Student: The target is a nucleoside deaminase from Cytophagales.

Target sequence: MDRHEEFMNRCRELAGQAAQTGNTPVGAVVVRDGVIIGEGQEATHPGNDITCHAEVEAIRDAVRRLGGMKLSDCILYTTHEPCILCSYVIRHHRFGLIVFEIAVPSVGGLTSPYPILTATDIPVWGPPPLVIQLKRG

Starting nanobody, numbered sequentially along the chain: EVQLVESGGGLVQAGGSLRLFCAASGFTPSFPIDAWLRQAPGKRREWVALIDSGGSTLYADSVKDRFTISRDNAKNTVSLQMNSLKPEDTAIYFCARQPRGVGWLWGQGTQVTVSS

Folding the sequences together gives this model.
Amino acid sequence: MDRHEEFMNRCRELAGQAAQTGNTPVGAVVVRDGVIIGEGQEATHPGNDITCHAEVEAIRDAVRRLGGMKLSDCILYTTHEPCILCSYVIRHHRFGLIVFEIAVPSVGGLTSPYPILTATDIPVWGPPPLVIQLKRG
Amino acid sequence: EVQLVESGGGLVQAGGSLRLFCAASGFTPSFPIDAWLRQAPGKRREWVALIDSGGSTLYADSVKDRFTISRDNAKNTVSLQMNSLKPEDTAIYFCARQPRGVGWLWGQGTQVTVSS
Repeated sequence: MDRHEEFMNRCRELAGQAAQTGNTPVGAVVVRDGVIIGEGQEATHPGNDITCHAEVEAIRDAVRRLGGMKLSDCILYTTHEPCILCSYVIRHHRFGLIVFEIAVPSVGGLTSPYPILTATDIPVWGPPPLVIQLKRG
Repeated sequence: EVQLVESGGGLVQAGGSLRLFCAASGFTPSFPIDAWLRQAPGKRREWVALIDSGGSTLYADSVKDRFTISRDNAKNTVSLQMNSLKPEDTAIYFCARQPRGVGWLWGQGTQVTVSS
């Protein structure tokens, strides 16, 4: 219980750092066995690279540290519901669990009309993760 | 082949308690992450409780302070203690357990019915 809140607090810190650089305040961490193995914050600006979402950045960091592509033993914590882009990346890395706070019903992979995060009809993606929204204010 | 079997479901009056169990058949690896989910009639499956490798727990708001997930490593089981049950807790309850390096394994489900 306290460990999940600690990881989410780290995501909130990273989100604050993103805001200080003119980016959307989104932060994410990749955790395996209770250890943060990747961190990311929204970094679209100044490089104008729309793929630099917090979740993708955290995953890139984790992949560099692990040297592998399969993150099925990992938990992704993020301040915001992963969008379509991030959901695609999450599915290809085979994450087991996604934890987020703030829903994004326009383009989110769980709560929008585009439920990519939980889709079961794309065999190359394998089984979906569990996806959990923490509603603590 | 690993199979998960839920038990402990049944009919109970509102305000009552039940304890659900989930066991793995045969020789199984450890399960670093375990969860309970439920599906009420006509509704989507929703998560209820989760316990990670370090024993840290998460609960859905609707069950917080009433339900407790716990793990028995010696028996390789996960359980869900359900107290102060309400009619809206009526559902099929599923255990989900994640072995290392693979996707989630699911049980067949056990019915919990809470009468008013």

All structures and binding effects discussed here are predictions, not measurements.

The first step is D52K. The binder's Asp52, in CDR2, rests against target His4 and hydrogen-bonds to it. What happens?

Tutor: The variant ranks far below the start, with no reliable bound arrangement. Lysine is longer and oppositely charged, so it probably cannot reproduce the pairing with His4.

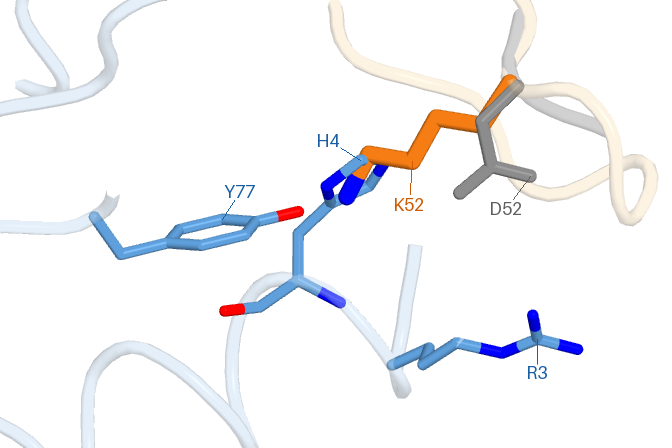
D52K is overlaid on the earlier pose, with the old side chain gray, the new one orange, and target Arg3, His4 and Tyr77 blue. The close-ups each come from a single predicted structure, whose polar contacts are dashed; the text follows the consensus of the predictions, so the two can differ.

Student: What about L50I/L58Y/R100K? Binder Leu50 touches target Leu97 and Ile132, Leu58 touches target His4 and Leu134, and Arg100 has a salt bridge to target Asp33 and contacts Asp73.

Tutor: It comes out far behind in the prediction and cannot be placed with confidence. Reshaping two hydrophobic contacts may spoil the fit, though the lysine could also contribute.

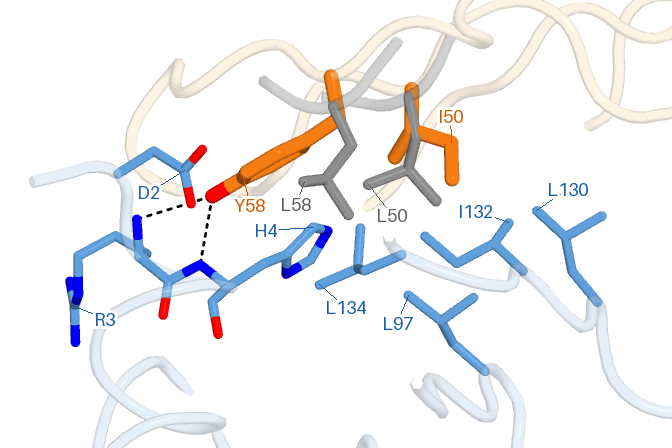
L58Y and L50I are shown with target residues including His4, Leu97, Ile132 and Leu134.

Student: L50D/V102H/G103V changes Leu50 again, plus CDR3's Val102 and Gly103, which graze target Ser72 and Pro127 respectively. How does it fare?

Tutor: Much lower than the start, with no dependable pose. Burying a charge against target Leu97 and Ile132 is a likely cost, although that mutation is not isolated.

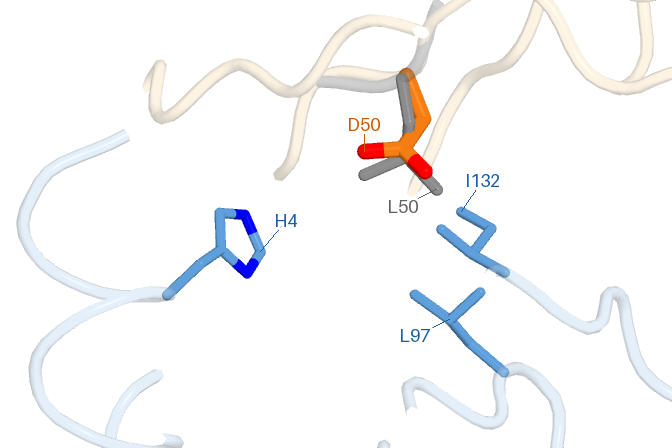
L50D is overlaid on the earlier pose beside target His4, Leu97 and Ile132.

Student: And L58T alone, replacing the leucine against target His4 and Leu134?

Tutor: That falls far behind, and the binding mode becomes uncertain. Threonine is shorter and more polar, so it presumably covers this patch poorly. The start remains the current lead.

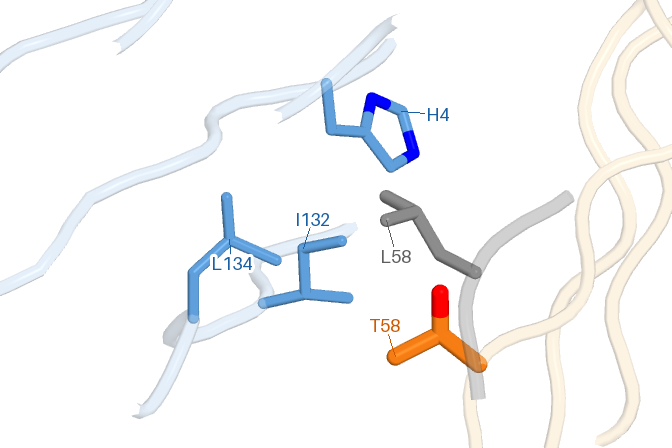
L58T appears with target His4, Ile132 and Leu134.

Student: Next is Q98H. Gln98, in CDR3, hydrogen-bonds to the backbone of target Ser72.

Tutor: This comes out ahead and becomes the current lead. His98 trades that bond for contact with target Gly96, perhaps because its flat ring fits well against the loop.

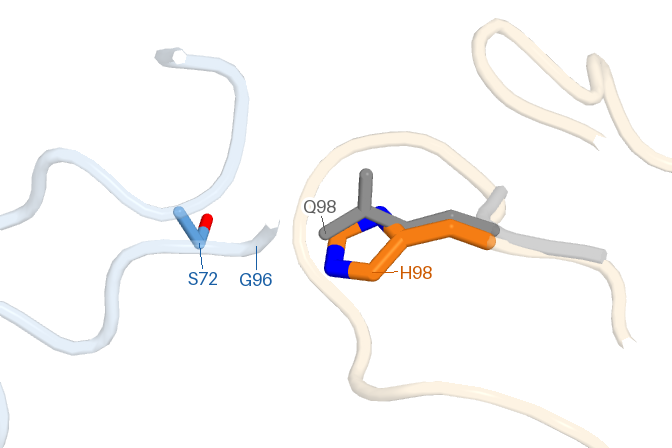
Q98H appears with target Ser72 and Gly96.

Student: What does adding I33Y/P99A do? Ile33, in CDR1, sits against target Ile75, while binder Pro99 brushes target Asp73.

Tutor: The design ranks lower. Tyr33 keeps the Ile75 contact and Ala99 has no stable partner. Binder Phe31 and Asp61 even gain contacts with target Asp33 and Lys135, so the contacts do not readily explain the drop.

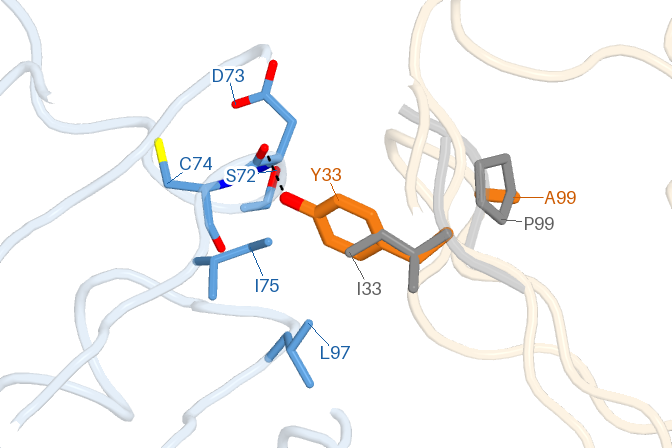
I33Y/P99A is shown with target residues including Asp73, Ile75 and Leu97.

Student: P32I/I33F/G54F changes Ile33 again, along with binder Pro32 and Gly54, neither of which steadily touches the target. What is the outcome?

Tutor: It comes out far ahead, and all three mutations carry forward. Ile32 meets target Asp73, Phe33 spans target Ile75 and Leu97, and Phe54 lies over target Arg3, Asp33 and Gly34. The added buried surface plausibly outweighs binder His98 losing target Gly96 and binder Arg100 losing its contact and salt bridge with Asp73. No single mutation can take the credit.

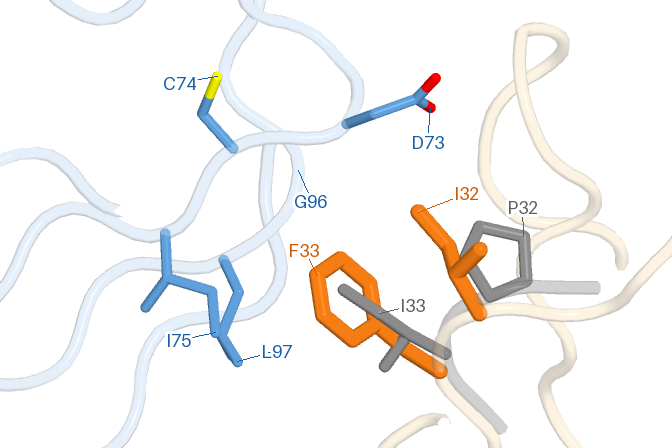
I33F and P32I are shown with target residues including Asp73, Ile75 and Leu97.

Student: Then comes I32L/F33Y/S56F. It alters the binder's contacts with target Asp73, Ile75 and Leu97, and replaces Ser56, which skims target Arg3 and His4.

Tutor: This ranks far lower. Leu32 and Tyr33 keep the same partners, and Phe56 leans on target Asp2 and Arg3, so the cause is unclear. Both variants with Tyr33 fall behind, hinting that its hydroxyl fits poorly, but neither isolates it.

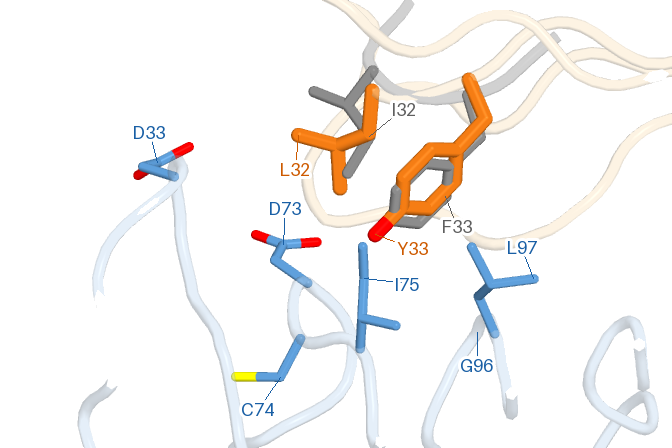
F33Y and I32L are shown with target residues including Asp73, Ile75 and Leu97.

Student: How about D34S/V102R? In the current lead, neither Asp34 nor Val102 has a consistent target contact.

Tutor: The pair ranks higher and joins the current lead. Ser34 has no steady partner, and Arg102 only grazes target Ser72 and Asp73. Elsewhere, binder Arg100 regains its Asp73 salt bridge, Trp104 gains target Pro129, and Leu58 loses a contact with target Ile132. A more positive binder may suit the target's acidic loops.

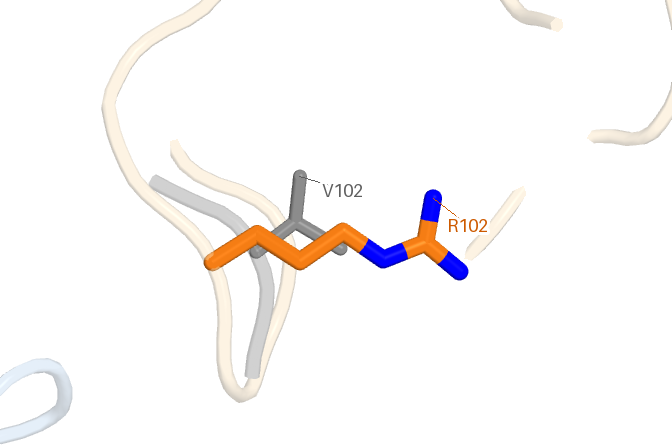
V102R is shown with no target residue near enough to draw.

Student: I32H/F54Y replaces the isoleucine on target Asp73 and the phenylalanine over target Arg3, Asp33 and Gly34. Where does it land?

Tutor: Far behind. His32 still touches Asp73, and Tyr54 hydrogen-bonds to the Asp33 backbone but leaves Gly34. Binder Arg100 touches Asp73 without its salt bridge. The new hydrogen bond may not repay the cost of burying more polar groups.

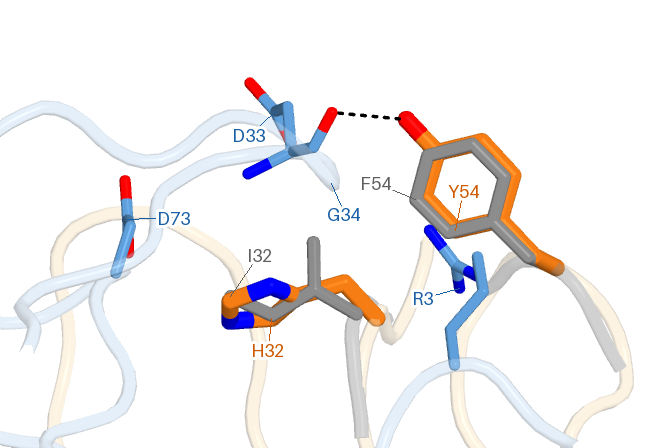
F54Y and I32H appear with target Arg3, Asp33, Gly34 and Asp73.

Student: And F33R/P99A? Binder Phe33 covers target Ile75 and Leu97, and Pro99 lightly touches target Asp73.

Tutor: It ranks about level, so the current lead stays. Arg33 keeps Ile75 and hydrogen-bonds to the Asp73 backbone. Binder His98 also bonds to Asp73, while Arg100 loses its salt bridge there. Arginine's long nonpolar stem and polar tip may together substitute for the ring.

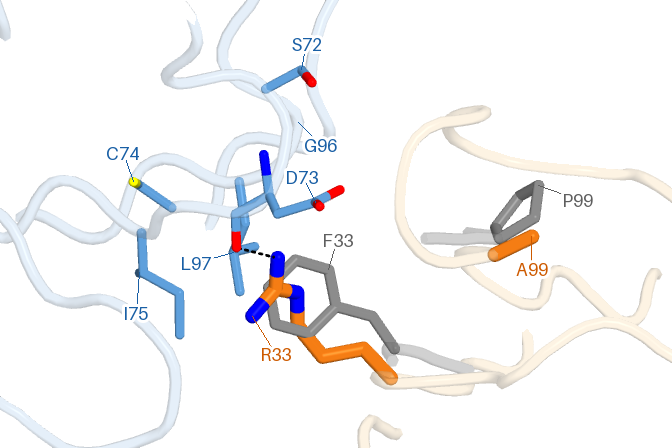
F33R/P99A is shown with target residues including Asp73, Ile75 and Leu97.

Student: What of L58V/G101I? Binder Leu58 contacts target His4 and Leu134, and the backbone of Gly101 hydrogen-bonds to target Asp73.

Tutor: The prediction puts it behind. Val58 retains both partners, but Ile101 loses the hydrogen bond and merely brushes target Ser72. Glycine may permit a loop shape that isoleucine resists, and the shorter valine could matter too.

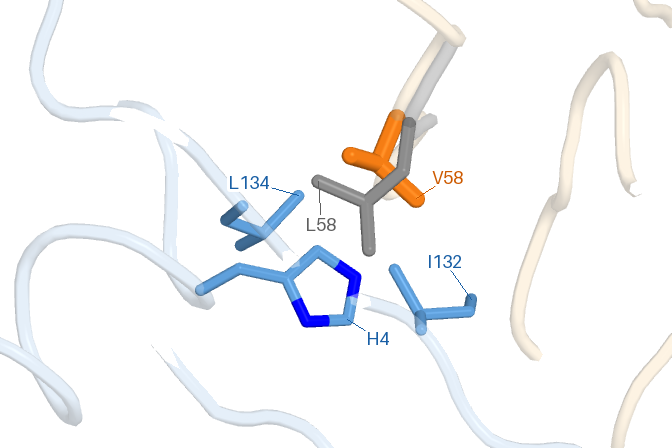
L58V appears with target His4, Ile132 and Leu134.

Student: L50I/L58S/G103D changes that same leucine, plus Leu50 on target Leu97 and Ile132, and Gly103 beside target Pro127. How does it rank?

Tutor: Far lower. Ile50 loses Ile132, Ser58 hardly reaches target His4 and Leu134, and binder Trp47 loses Leu134. Asp103 presses against Pro127 and forms a salt bridge with target Arg94, apparently too little to offset the thinner hydrophobic contact.

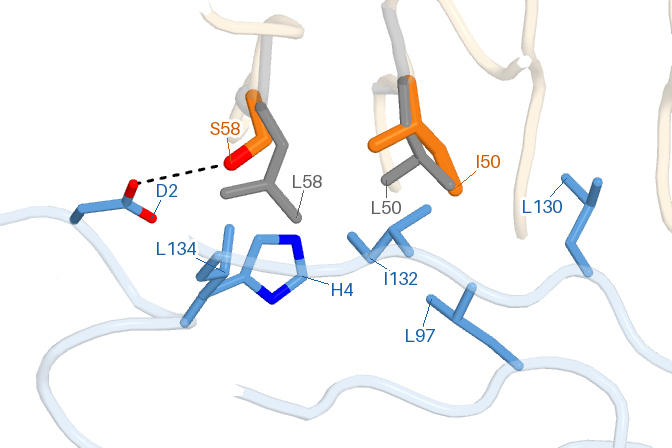
L50I and L58S are shown with target residues including His4, Leu97, Ile132 and Leu134.

Student: What about S56T/L58H/G103D? Binder Ser56 skims target Arg3 and His4, and Leu58 and Gly103 sit as before.

Tutor: It comes out behind. Thr56 has no steady contact, while His58 hydrogen-bonds to His4 and touches target Ile132 in place of Leu134. Asp103 again pairs with target Arg94. However, binder Trp47 loses Leu134, Phe54 loses target Asp33, and Arg100 loses its bridge to target Asp73, which may outweigh the gains.

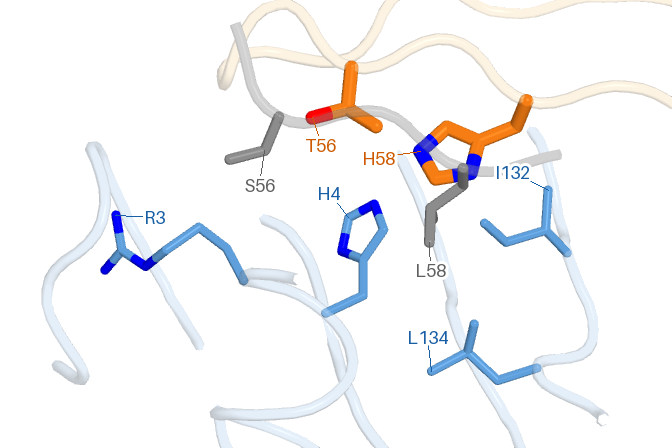
L58H and S56T appear with target Arg3, His4, Ile132 and Leu134.

Student: And F33M/L50R? Between them, binder Phe33 and Leu50 cover target Ile75, Leu97 and Ile132.

Tutor: That ranks far below the current lead, with no trustworthy pose. Forcing a bulky, charged arginine against Leu97 and Ile132 is the likelier problem, though methionine may share the blame.

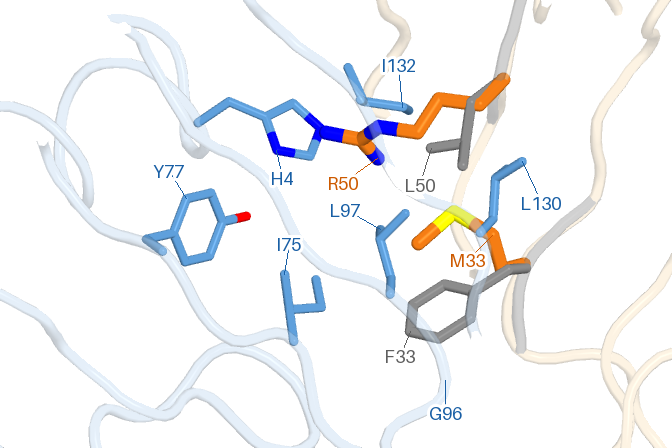
L50R and F33M are overlaid on the earlier pose near target residues including Ile75, Leu97 and Ile132.

Student: Which design is best overall?

Tutor: The one carrying P32I/I33F/D34S/G54F/Q98H/V102R. It ranks far above the start, and its interface is confidently predicted.

Its sequence is: EVQLVESGGGLVQAGGSLRLFCAASGFTPSFIFSAWLRQAPGKRREWVALIDSFGSTLYADSVKDRFTISRDNAKNTVSLQMNSLKPEDTAIYFCARHPRGRGWLWGQGTQVTVSS

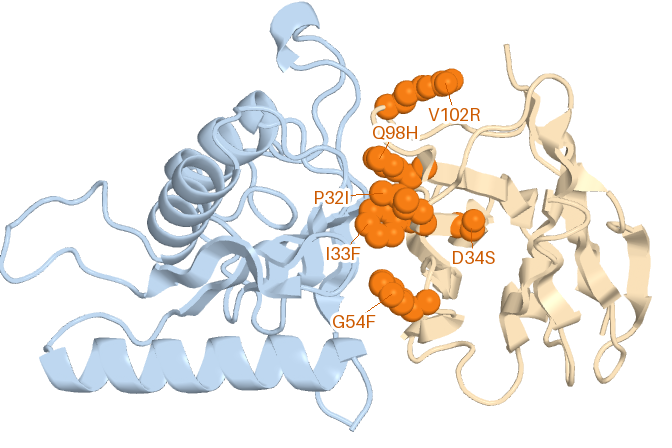
The final complex shows the target in pale blue, the binder in pale orange, and side chains that differ from the start as orange spheres.

Student: So what does this target want from a binder?

Tutor: The predictions favor hydrophobic cover for the target's strand residues Ile75, Leu97, Leu130, Ile132 and Leu134, supplied by binder Phe33, Leu37, Trp47, Leu50, Leu58 and Trp104. Leucine looks preferable at binder positions 50 and 58, since every variant changing either ranks lower, although only L58T stands alone. Ile32, Phe33 and Phe54 are favored as a set that widens the binder's footprint, though arginine at 33 is tolerated alongside P99A.

At the target's acidic loops, they favor polar and positive partners. In the final design, binder Arg100 bridges target Asp33 and Asp73 despite the target's nearby Arg32, Gly101 bonds through its backbone to Asp73, and His98 bonds to the backbone of target Ser72. D34S/V102R helps as a pair with little direct contact.

They argue against lysine at binder position 52 and small polar residues at 58. Less certainly, they also disfavor charge at 50, bulk at 101, tyrosine at 33, and more polar residues at 32 and 54. An extra hydrogen bond or salt bridge is not expected to improve binding if it costs hydrophobic fit.